The target is a MoaD/ThiS family protein from Chloroflexota, a member of a group of small sulfur carriers. Its binding site spans a strand, a loop and a helix, and the binder is an antibody Fv, numbered sequentially along each chain. All structures and binding changes described here are computed, not measured.

Target sequence: MKIEVNLVAAYKLIAQKGRLTLELPEKSSVHDVIKAVVKTAPALKSHWLEKDGSPSQQLHPFLNGDDVSTLSEGLNTCLETGDSLEFIPPLSGG

Starting design: VH: QVQLQESGPGLVKPSETLSLTCTVSGSSLSKDDFHWVRQPPGKGLEGLGVISDGSSVRYNSALMSRVTISKDNSKSQVSLKMSSLTAADTAVYYCARSDSPYQLDVWGQGTTVTVSS VL: DIQMTQSPSSLSASLGDRVTISCSASQGINFYVNWYQQKPDGTVKLLIYYTDDLHSGVPSRFSGSGSGTDYTLTISSLQPEDIATYYCQQAFSLPLTFGGGTKLEIK

Modelled complex:
């Protein structure tokens, strides 16, 4: 299945690319996309993954405009062909 | 803690139907995907198909006309039926569990099936 | 179907040697390769998934690498318990397909 990934602001600069089209197996999840993007753009690894390989709690992907944290399965939400994921870095201001 | 155990006949005759059962412990059949994999003597591993947590089935395209995979949640059993057996179906048959996508992280010990008249 | 070509089919090495096993897919599989160890008694275990992720309990002397169509399993220092047959498997699309295996023996 094909998934569109958009990397915004600092993530676009770190990856040196703002848009990716990924080909993934059936039943792939948002978590699987995070891992696939890190394989494609390794400079994102320290920003997106903890030392144990789990996704950072600061990572806020949006699936077709919806914050994935509001979905019942969270990062385990399964994807479909044509889905779009957007990764936006947290705003500083705290 | 998930354990898989295959069982079935050791010897079957050509043209008959093979019936194998995989008994699953330590997990629910509605949670994981389950695969059948076989290995002919002296040869490599061949995937036969998968039954999903939602009970949908995907088969090896070369064998799909002869293979049926099903499950019985109340008995914690996954079943394989294979019709029209020939000597080429002689193999060790394994069941295996996967997480998505398709990493077979728990295997049964396998059961040997010989097809001979 | 995606064909997996594994080489060598057999390999003999000394204890402490670095061992490399290669696997080639008939099309790009985007890092979706897993590696399995089959002991002489027929027991099969997952070693590595997604190219280079070690399965729980797998010794760190095992590693994986590759991209596109070409992938490798490496044992950095061969141990007696590593006598086994090793299989690659693509996890990109159904049906799941395996390489032909590499039988590893110690000299």
């Amino acid at each position: 299945m094909k998934i569109e990934v958009n990397l915004v602001a600092a993530y676009k600069l770190i990856a040196q690319k703002g848009r990716l089209t990924l080909e993934l197996p059936e039943k792939s999840s948002v978590h699987d996309v995070i891992k696939a993007v890190v394989k494609t753009a390794p400079a994102l690894k320290s920003h997106w993954l903890e030392k144990d390989g789990s996704p950072s709690q600061q990572l806020h992907p949006f699936l077709n405009g919806d914050d994935v944290s509001t979905l019942s399965e969270g990062l385990n939400t399964c994807l479909e062909t044509g889905d779009s994921l957007e990764f936006i870095p947290p705003l500083s201001g705290g | 803690q998930v354990q898989l155990q295959e069982s079935g006949p050791g010897l079957v005759k050509p043209s008959e139907t093979l019936s194998l059962t995989c008994t699953v412990s330590g997990s629910s059949l509605s949670k994981d995907d389950f695969h059948w994999v076989r290995q002919p003597p002296g040869k490599g591993l061949e995937g036969l198909g998968v039954i999903s947590d939602g009970s949908s089935v995907r088969y090896n395209s070369a064998l799909m006309s002869r293979v049926t995979i099903s499950k019985d949640n109340s008995k914690s059993q996954v079943s394989l039926k294979m019709s029209s057996l020939t000597a080429a179906d002689t193999a060790v048959y394994y069941c295996a569990r996967s997480d998505s996508p398709y990493q077979l992280d728990v295997w049964g010990q396998g059961t040997t099936v010989t097809v001979s008249s | 179907d995606i064909q997996m070509t594994q080489s060598p089919s057999s390999l003999s090495a000394s204890l402490g040697d670095r061992v490399t096993i290669s696997c080639s897919a008939s099309q790009g599989i985007n890092f979706y390769v897993n590696w399995y160890q089959q002991k002489p008694d027929g027991t099969v275990k997952l070693l590595i998934y997604y190219t280079d992720d070690l399965h729980s309990g797998v010794p760190s002397r095992f590693s994986g690498s590759g991209s596109g169509t070409d992938y490798t399993l490496t044992i950095s220092s061969l141990q007696p318990e590593d006598i086994a047959t090793y299989y690659c498997q693509q996890a990109f699309s159904l049906p799941l397909t395996f390489g032909g295996g590499t039988k590893l023996e110690i000299k």

On the target, Glu23 and Leu24 lie in the strand, Pro25 to Ser28 in the loop, and Asp32, Lys35, Ala36, Lys39 and Thr40 in the helix. Each trial mutates the best design so far, the incumbent.

## Trial 1: Heavy 33, light 32

With glutamate in place of heavy Asp33 and arginine in place of light Tyr32, predicted affinity comes out far behind the incumbent's. The aspartate forms a salt bridge with target Lys27, and the tyrosine, in CDR-L1, rests against target Leu24 and Pro25. The variant cannot be placed reliably, and either mutation could be responsible.

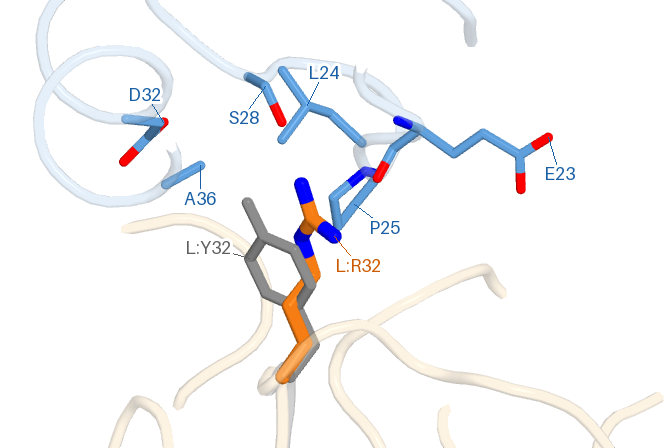
Arginine (orange) in place of light Tyr32 (gray), overlaid on the earlier pose near target Leu24 and Pro25 (blue). Throughout, dashed lines are the polar contacts of just the one model drawn; some don't hold up in repeat predictions, and the text doesn't count them.

## Trial 2: Light 32

Lysine in place of light Tyr32 is assessed alone, and the verdict is a large predicted loss. No dependable pose emerges, suggesting that the nonpolar surface of target Leu24 and Pro25 suits a ring better than a flexible, charged chain.

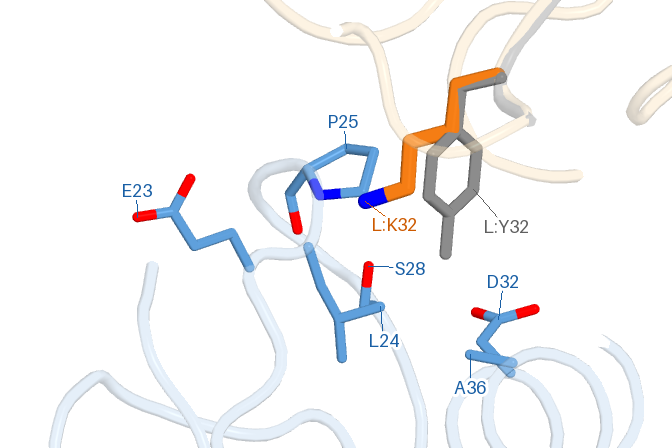
Lysine at light 32, overlaid on the earlier pose near target Leu24 and Pro25.

## Trial 3: Light 94

Against the incumbent, histidine in place of light Leu94 likely ties on predicted binding. The CDR-L3 leucine only grazes target Glu26, whereas histidine lies against it and forms a hydrogen bond. That bond may merely repay the cost of displacing water, and leucine stays.

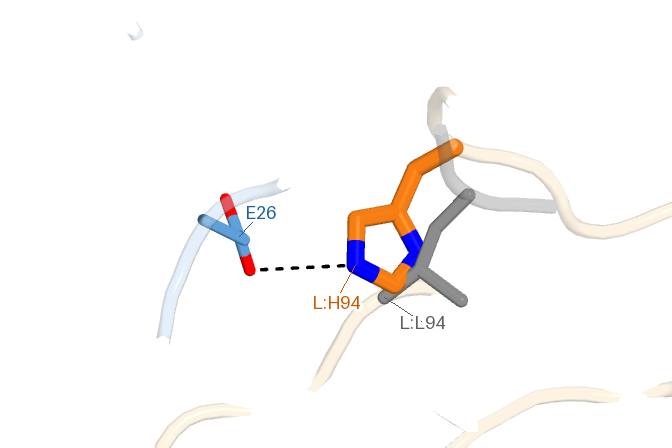
Histidine at light 94 beside target Glu26.

## Trial 4: Light 91

Introducing methionine in place of light Ala91 sharply lowers predicted affinity. Alanine makes marginal contact with target Pro25, and the variant has no reliable pose, perhaps because this part of CDR-L3 lacks room for a long side chain.

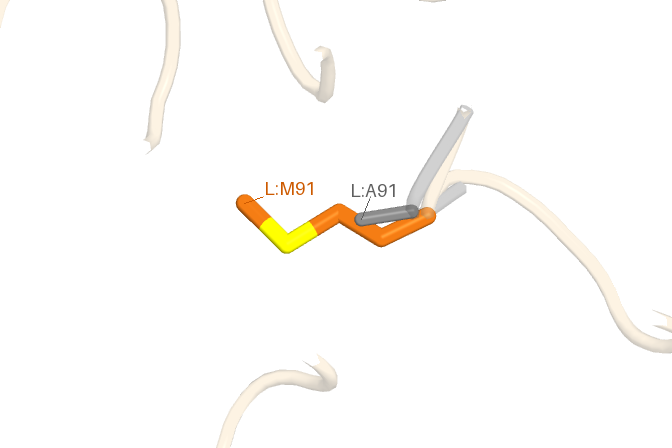
Methionine in place of light Ala91.

## Trial 5: Light 32, 91 and 92

With arginine in place of light Tyr32, valine in place of light Ala91 and isoleucine in place of light Phe92, computed affinity falls far behind. The original residues together cover target Glu23 to Pro25, and the variant's placement is uncertain. Charge at light 32 is again a suspect, though not isolated here.

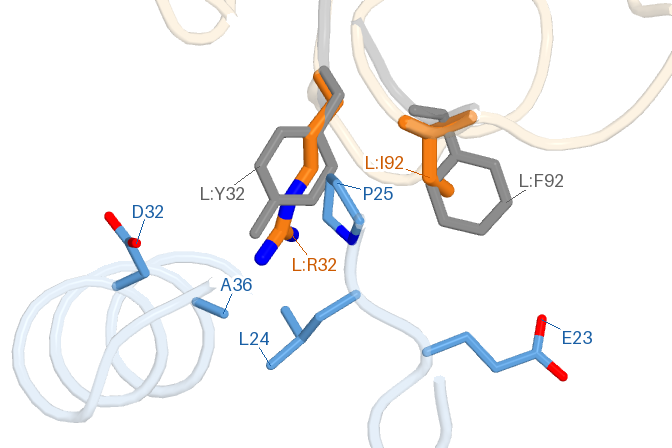
Arginine at light 32 and isoleucine at light 92, overlaid on the earlier pose near target Glu23, Leu24 and Pro25.

## Trial 6: Light 49, 50 and 92

For phenylalanine in place of light Tyr49, arginine in place of light Tyr50 and glycine in place of light Phe92, the verdict is a large predicted loss. Framework Tyr49 skims target Lys35, while Tyr50 in CDR-L2 lies against target Lys35 and Lys39 and hydrogen-bonds to the backbone of target Ala36. No credible pose results. Arginine may repel those lysines, and glycine offers no side chain to target Glu23 and Leu24.

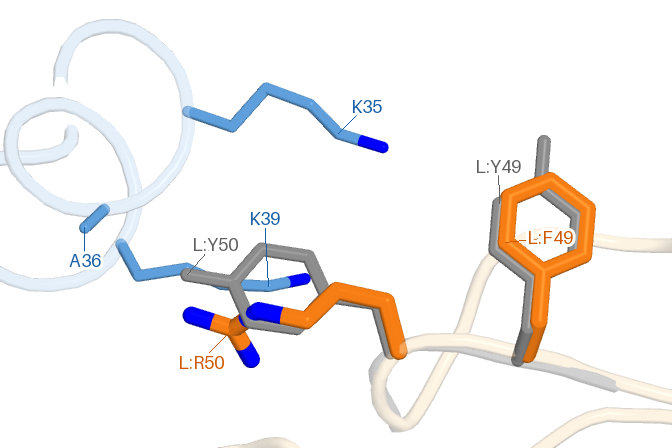
Phenylalanine at light 49 and arginine at light 50, overlaid on the earlier pose near target Lys35, Ala36 and Lys39.

## Trial 7: Light 31

Tryptophan in place of light Phe31 likely wins on predicted binding and is carried forward. Both CDR-L1 rings rest against target Lys39, so no new partner explains the gain. The larger indole may cover more of the lysine's hydrocarbon chain.

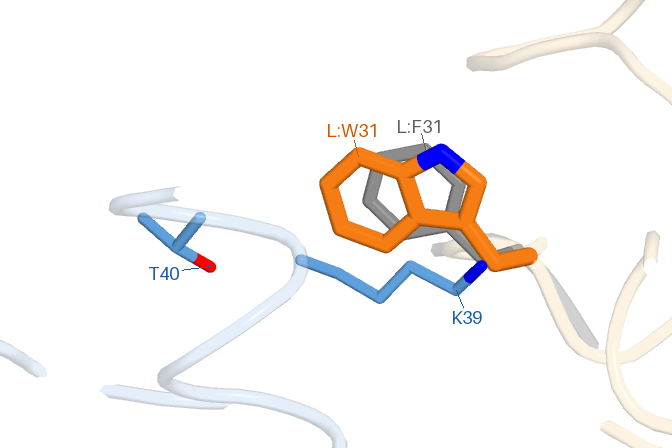
Tryptophan at light 31 near target Lys39 and Thr40.

## Trial 8: Light 92 and 93

Introducing leucine in place of light Phe92 and lysine in place of light Ser93 raises predicted affinity, and both are kept. Leucine preserves the packing against target Glu23 and Leu24. Serine has no stable partner, whereas lysine forms a salt bridge with target Glu23. This pairing plausibly helps, although neither mutation is tested alone.

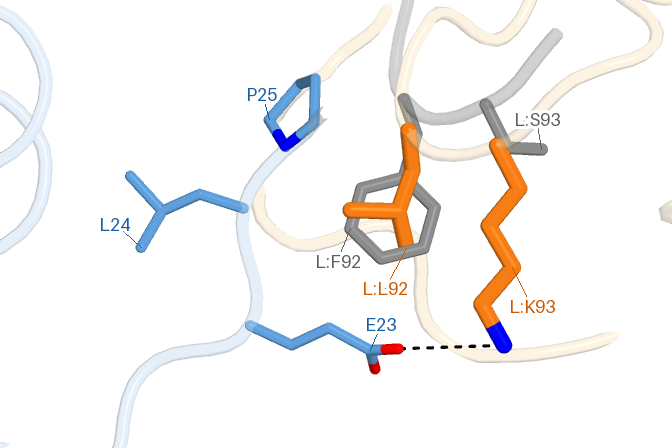
Leucine at light 92 and lysine at light 93 near target Glu23 and Leu24.

## Trial 9: Heavy 100, light 50

With tryptophan in place of heavy Ser100 and asparagine in place of light Tyr50, modelled affinity comes out far behind. The CDR-H3 serine hydrogen-bonds to the backbone of target Lys27; tryptophan bonds to that of target Glu26 and spreads across the loop to target Asp32. Asparagine, however, gives up the tyrosine's packing and scarcely reaches target Lys39, while light Asp53 loses its salt bridge with target Lys35. Broader loop contact apparently cannot offset these losses on the helix.

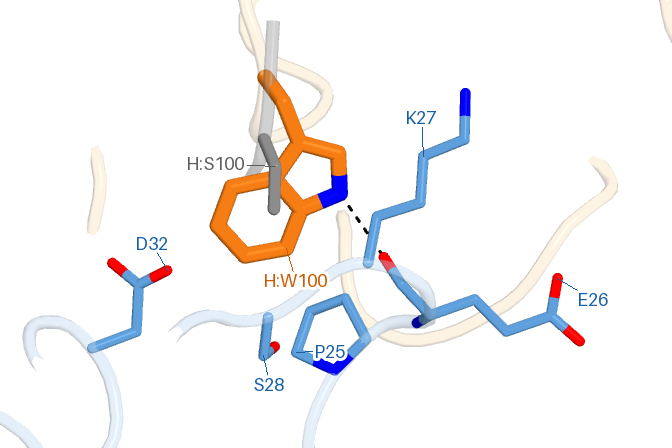
Tryptophan at heavy 100 near target Pro25 to Ser28 and Asp32.

## Trial 10: Heavy 52 and 56, light 91

Tyrosine in place of heavy Ser52, aspartate in place of heavy Ser56 and glycine in place of light Ala91 receive a roughly neutral computed verdict. In CDR-H2, tyrosine turns a glancing contact with target Lys27 into packing, while heavy 56 remains unengaged. Glycine, like alanine, only brushes target Pro25. The incumbent stands.

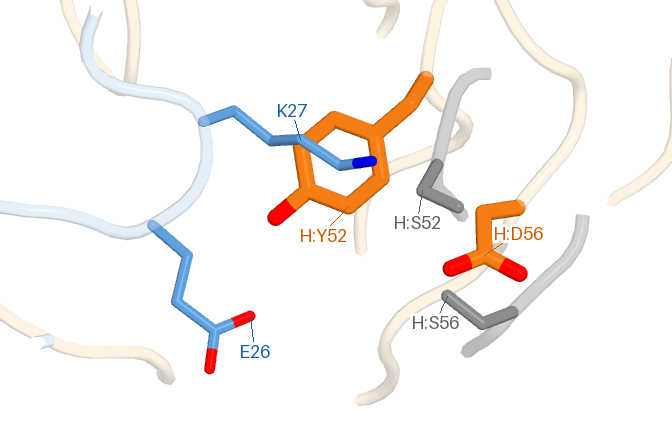
Tyrosine at heavy 52 and aspartate at heavy 56, with target Glu26 and Lys27.

## Trial 11: Heavy 52 and 53, light 32

A variant with phenylalanine in place of heavy Ser52, leucine in place of heavy Asp53 and phenylalanine in place of light Tyr32 likely loses on predicted binding. Heavy Phe52 gains packing against target Lys27, and light Phe32 still covers target Leu24 and Pro25. Leucine finds no partner, and the salt bridges from heavy Asp53 and Asp33 to target Lys27 disappear. The contacts do not establish which change is costly.

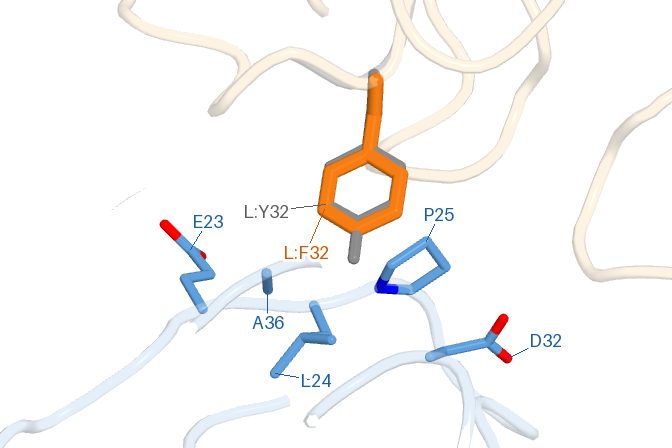
Phenylalanine at light 32 near target Leu24 and Pro25.

## Trial 12: Light 30, 49 and 92

Introducing aspartate in place of light Asn30, phenylalanine in place of light Tyr49 and glutamate in place of light Leu92 greatly reduces predicted affinity, leaving no trustworthy pose. The asparagine hydrogen-bonds to the backbone of target Glu23, and the leucine lies against that same residue, so the new acids may be repelled. The effect at light 49, near target Lys35, is unresolved.

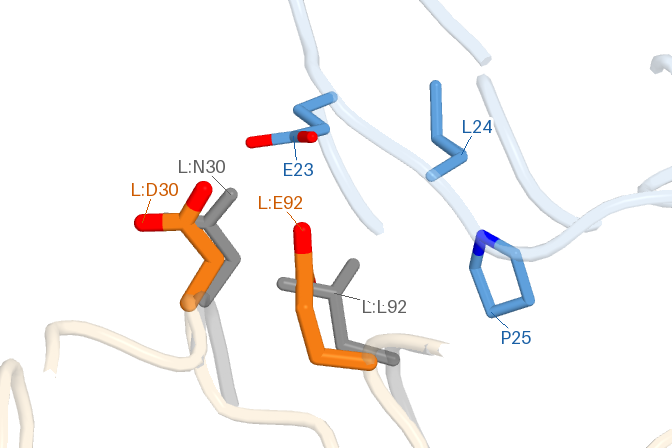
Aspartate at light 30 and glutamate at light 92, overlaid on the earlier pose near target Glu23 and Leu24.

## Trial 13: Heavy 53 and 101, light 53

With phenylalanine in place of heavy Asp53, alanine in place of heavy Pro101 and proline in place of light Asp53, expected affinity trails far behind. The original residues engage target Lys27, Pro25 and Lys35, respectively. Three binder loops change together and the pose is uncertain, so no single cause emerges.

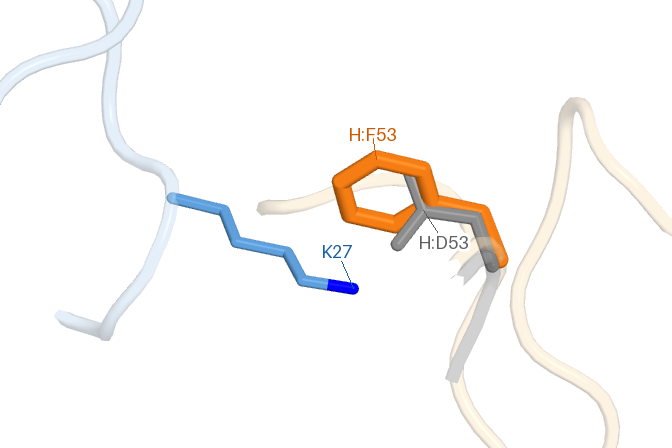
Phenylalanine at heavy 53, overlaid on the earlier pose near target Lys27.

## Trial 14: Heavy 33, light 52 and 92

For serine in place of heavy Asp33, leucine in place of light Asp52 and histidine in place of light Leu92, the verdict is a steep predicted loss. The variant, which cannot be positioned reliably, removes acids paired with target Lys27 and Lys39 and substitutes a polar ring for the leucine beside target Leu24. Any of these changes could contribute.

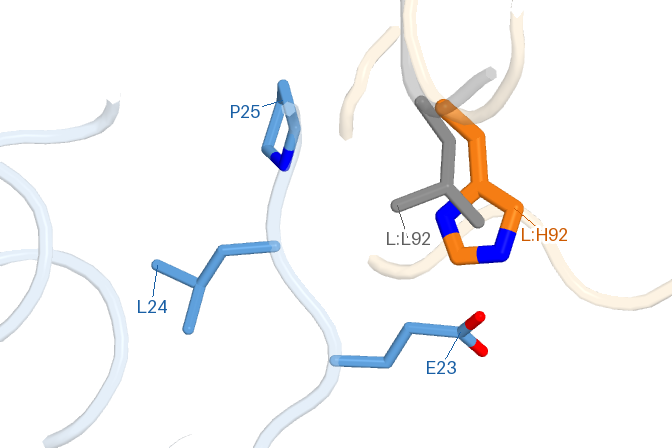
Histidine at light 92, overlaid on the earlier pose near target Glu23 and Leu24.

## Trial 15: Heavy 52 and 53, light 91

Tyrosine in place of heavy Ser52, lysine in place of heavy Asp53 and glycine in place of light Ala91 together likely win on predicted binding, and all are kept. Tyrosine packs against target Lys27, glycine still brushes target Pro25, and light Trp31 gains contact with target Thr40. Lysine has no lasting partner, and the salt bridges from heavy Asp53 and Asp33 to target Lys27 vanish, so they appear dispensable here. The near tie in trial 10, which shares the tyrosine and glycine, hints that lysine contributes, but that variant also differs at heavy 56.

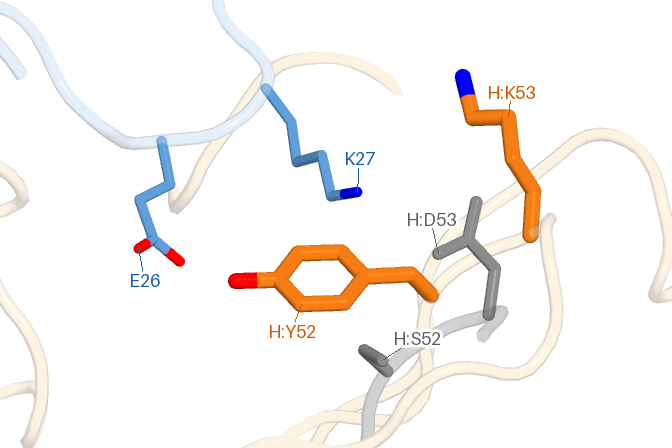
Tyrosine at heavy 52 and lysine at heavy 53, with target Glu26 and Lys27.

## Trial 16: Heavy 52, light 32

Introducing phenylalanine in place of heavy Tyr52 and aspartate in place of light Tyr32 drastically lowers modelled affinity, with no convincing pose. The first mutation only trims a hydroxyl from the ring beside target Lys27. The second, which trades the ring on target Leu24 and Pro25 for a charge, is the likelier cause.

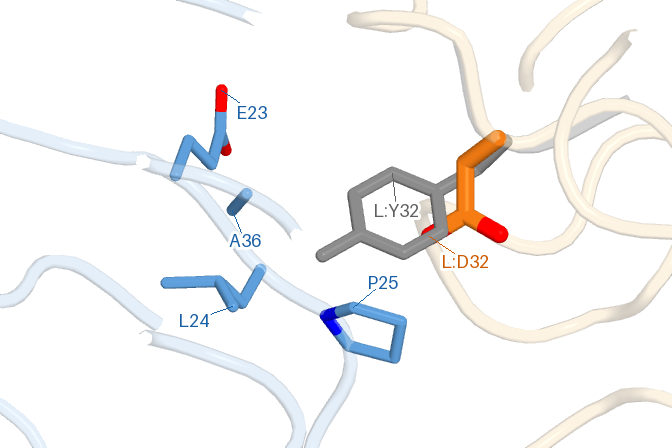
Aspartate at light 32, overlaid on the earlier pose near target Leu24 and Pro25.

## Trial 17: Heavy 101

With methionine in place of heavy Pro101, predicted affinity comes out about even. The CDR-H3 proline sits against target Pro25, whereas methionine lightly touches target Pro25, Asp32 and Lys35. Wider but looser contact may balance the lost packing, and proline stays.

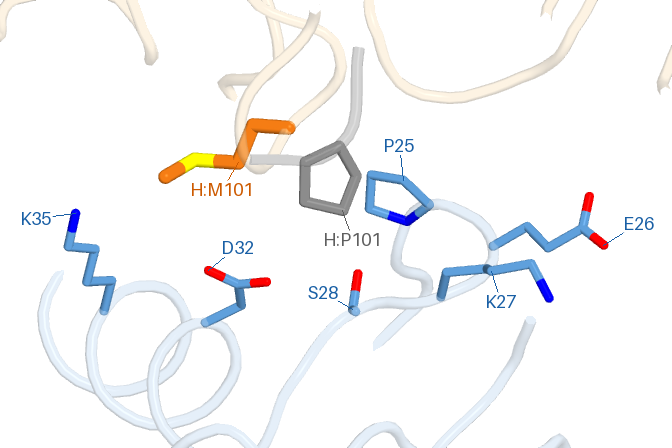
Methionine at heavy 101 near target Pro25, Asp32 and Lys35.

## The resulting design

The best design is that of trial 15, predicted to bind far better than the start. It carries heavy Tyr52 and Lys53 with light Trp31, Gly91, Leu92 and Lys93.

Final sequence: VH: QVQLQESGPGLVKPSETLSLTCTVSGSSLSKDDFHWVRQPPGKGLEGLGVIYKGSSVRYNSALMSRVTISKDNSKSQVSLKMSSLTAADTAVYYCARSDSPYQLDVWGQGTTVTVSS VL: DIQMTQSPSSLSASLGDRVTISCSASQGINWYVNWYQQKPDGTVKLLIYYTDDLHSGVPSRFSGSGSGTDYTLTISSLQPEDIATYYCQQGLKLPLTFGGGTKLEIK

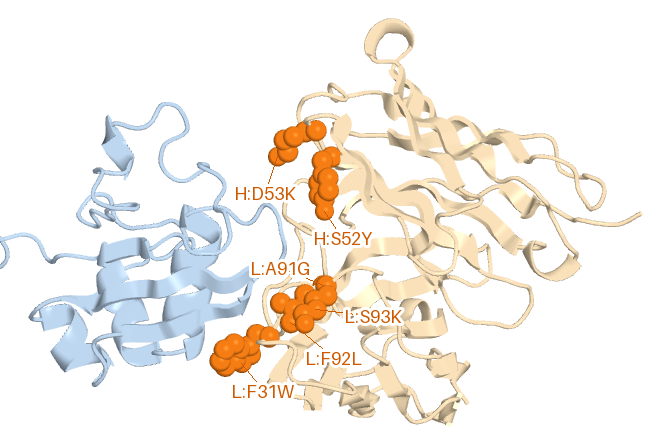
The final complex, with the target pale blue, the binder pale orange and side chains changed from the start as orange spheres.

The predictions favor aromatic packing flanked by complementary charges. The target helix calls for tryptophan at light 31, tyrosine at light 50 and an acid at light 52 facing target Lys39. The target stretch from Glu23 to Pro25 suits a ring at light 32, leucine at light 92, a neutral hydrogen-bonding group at light 30 and lysine at light 93. Along the target loop, heavy Pro101 and Tyr102 cover Pro25, heavy Arg58 pairs with Glu26, and heavy Tyr52 lies against Lys27. The predictions argue most directly against charge at light 32 and bulk at light 91, and, from combined mutations only, against acids near target Glu23 or losing the ring at light 50.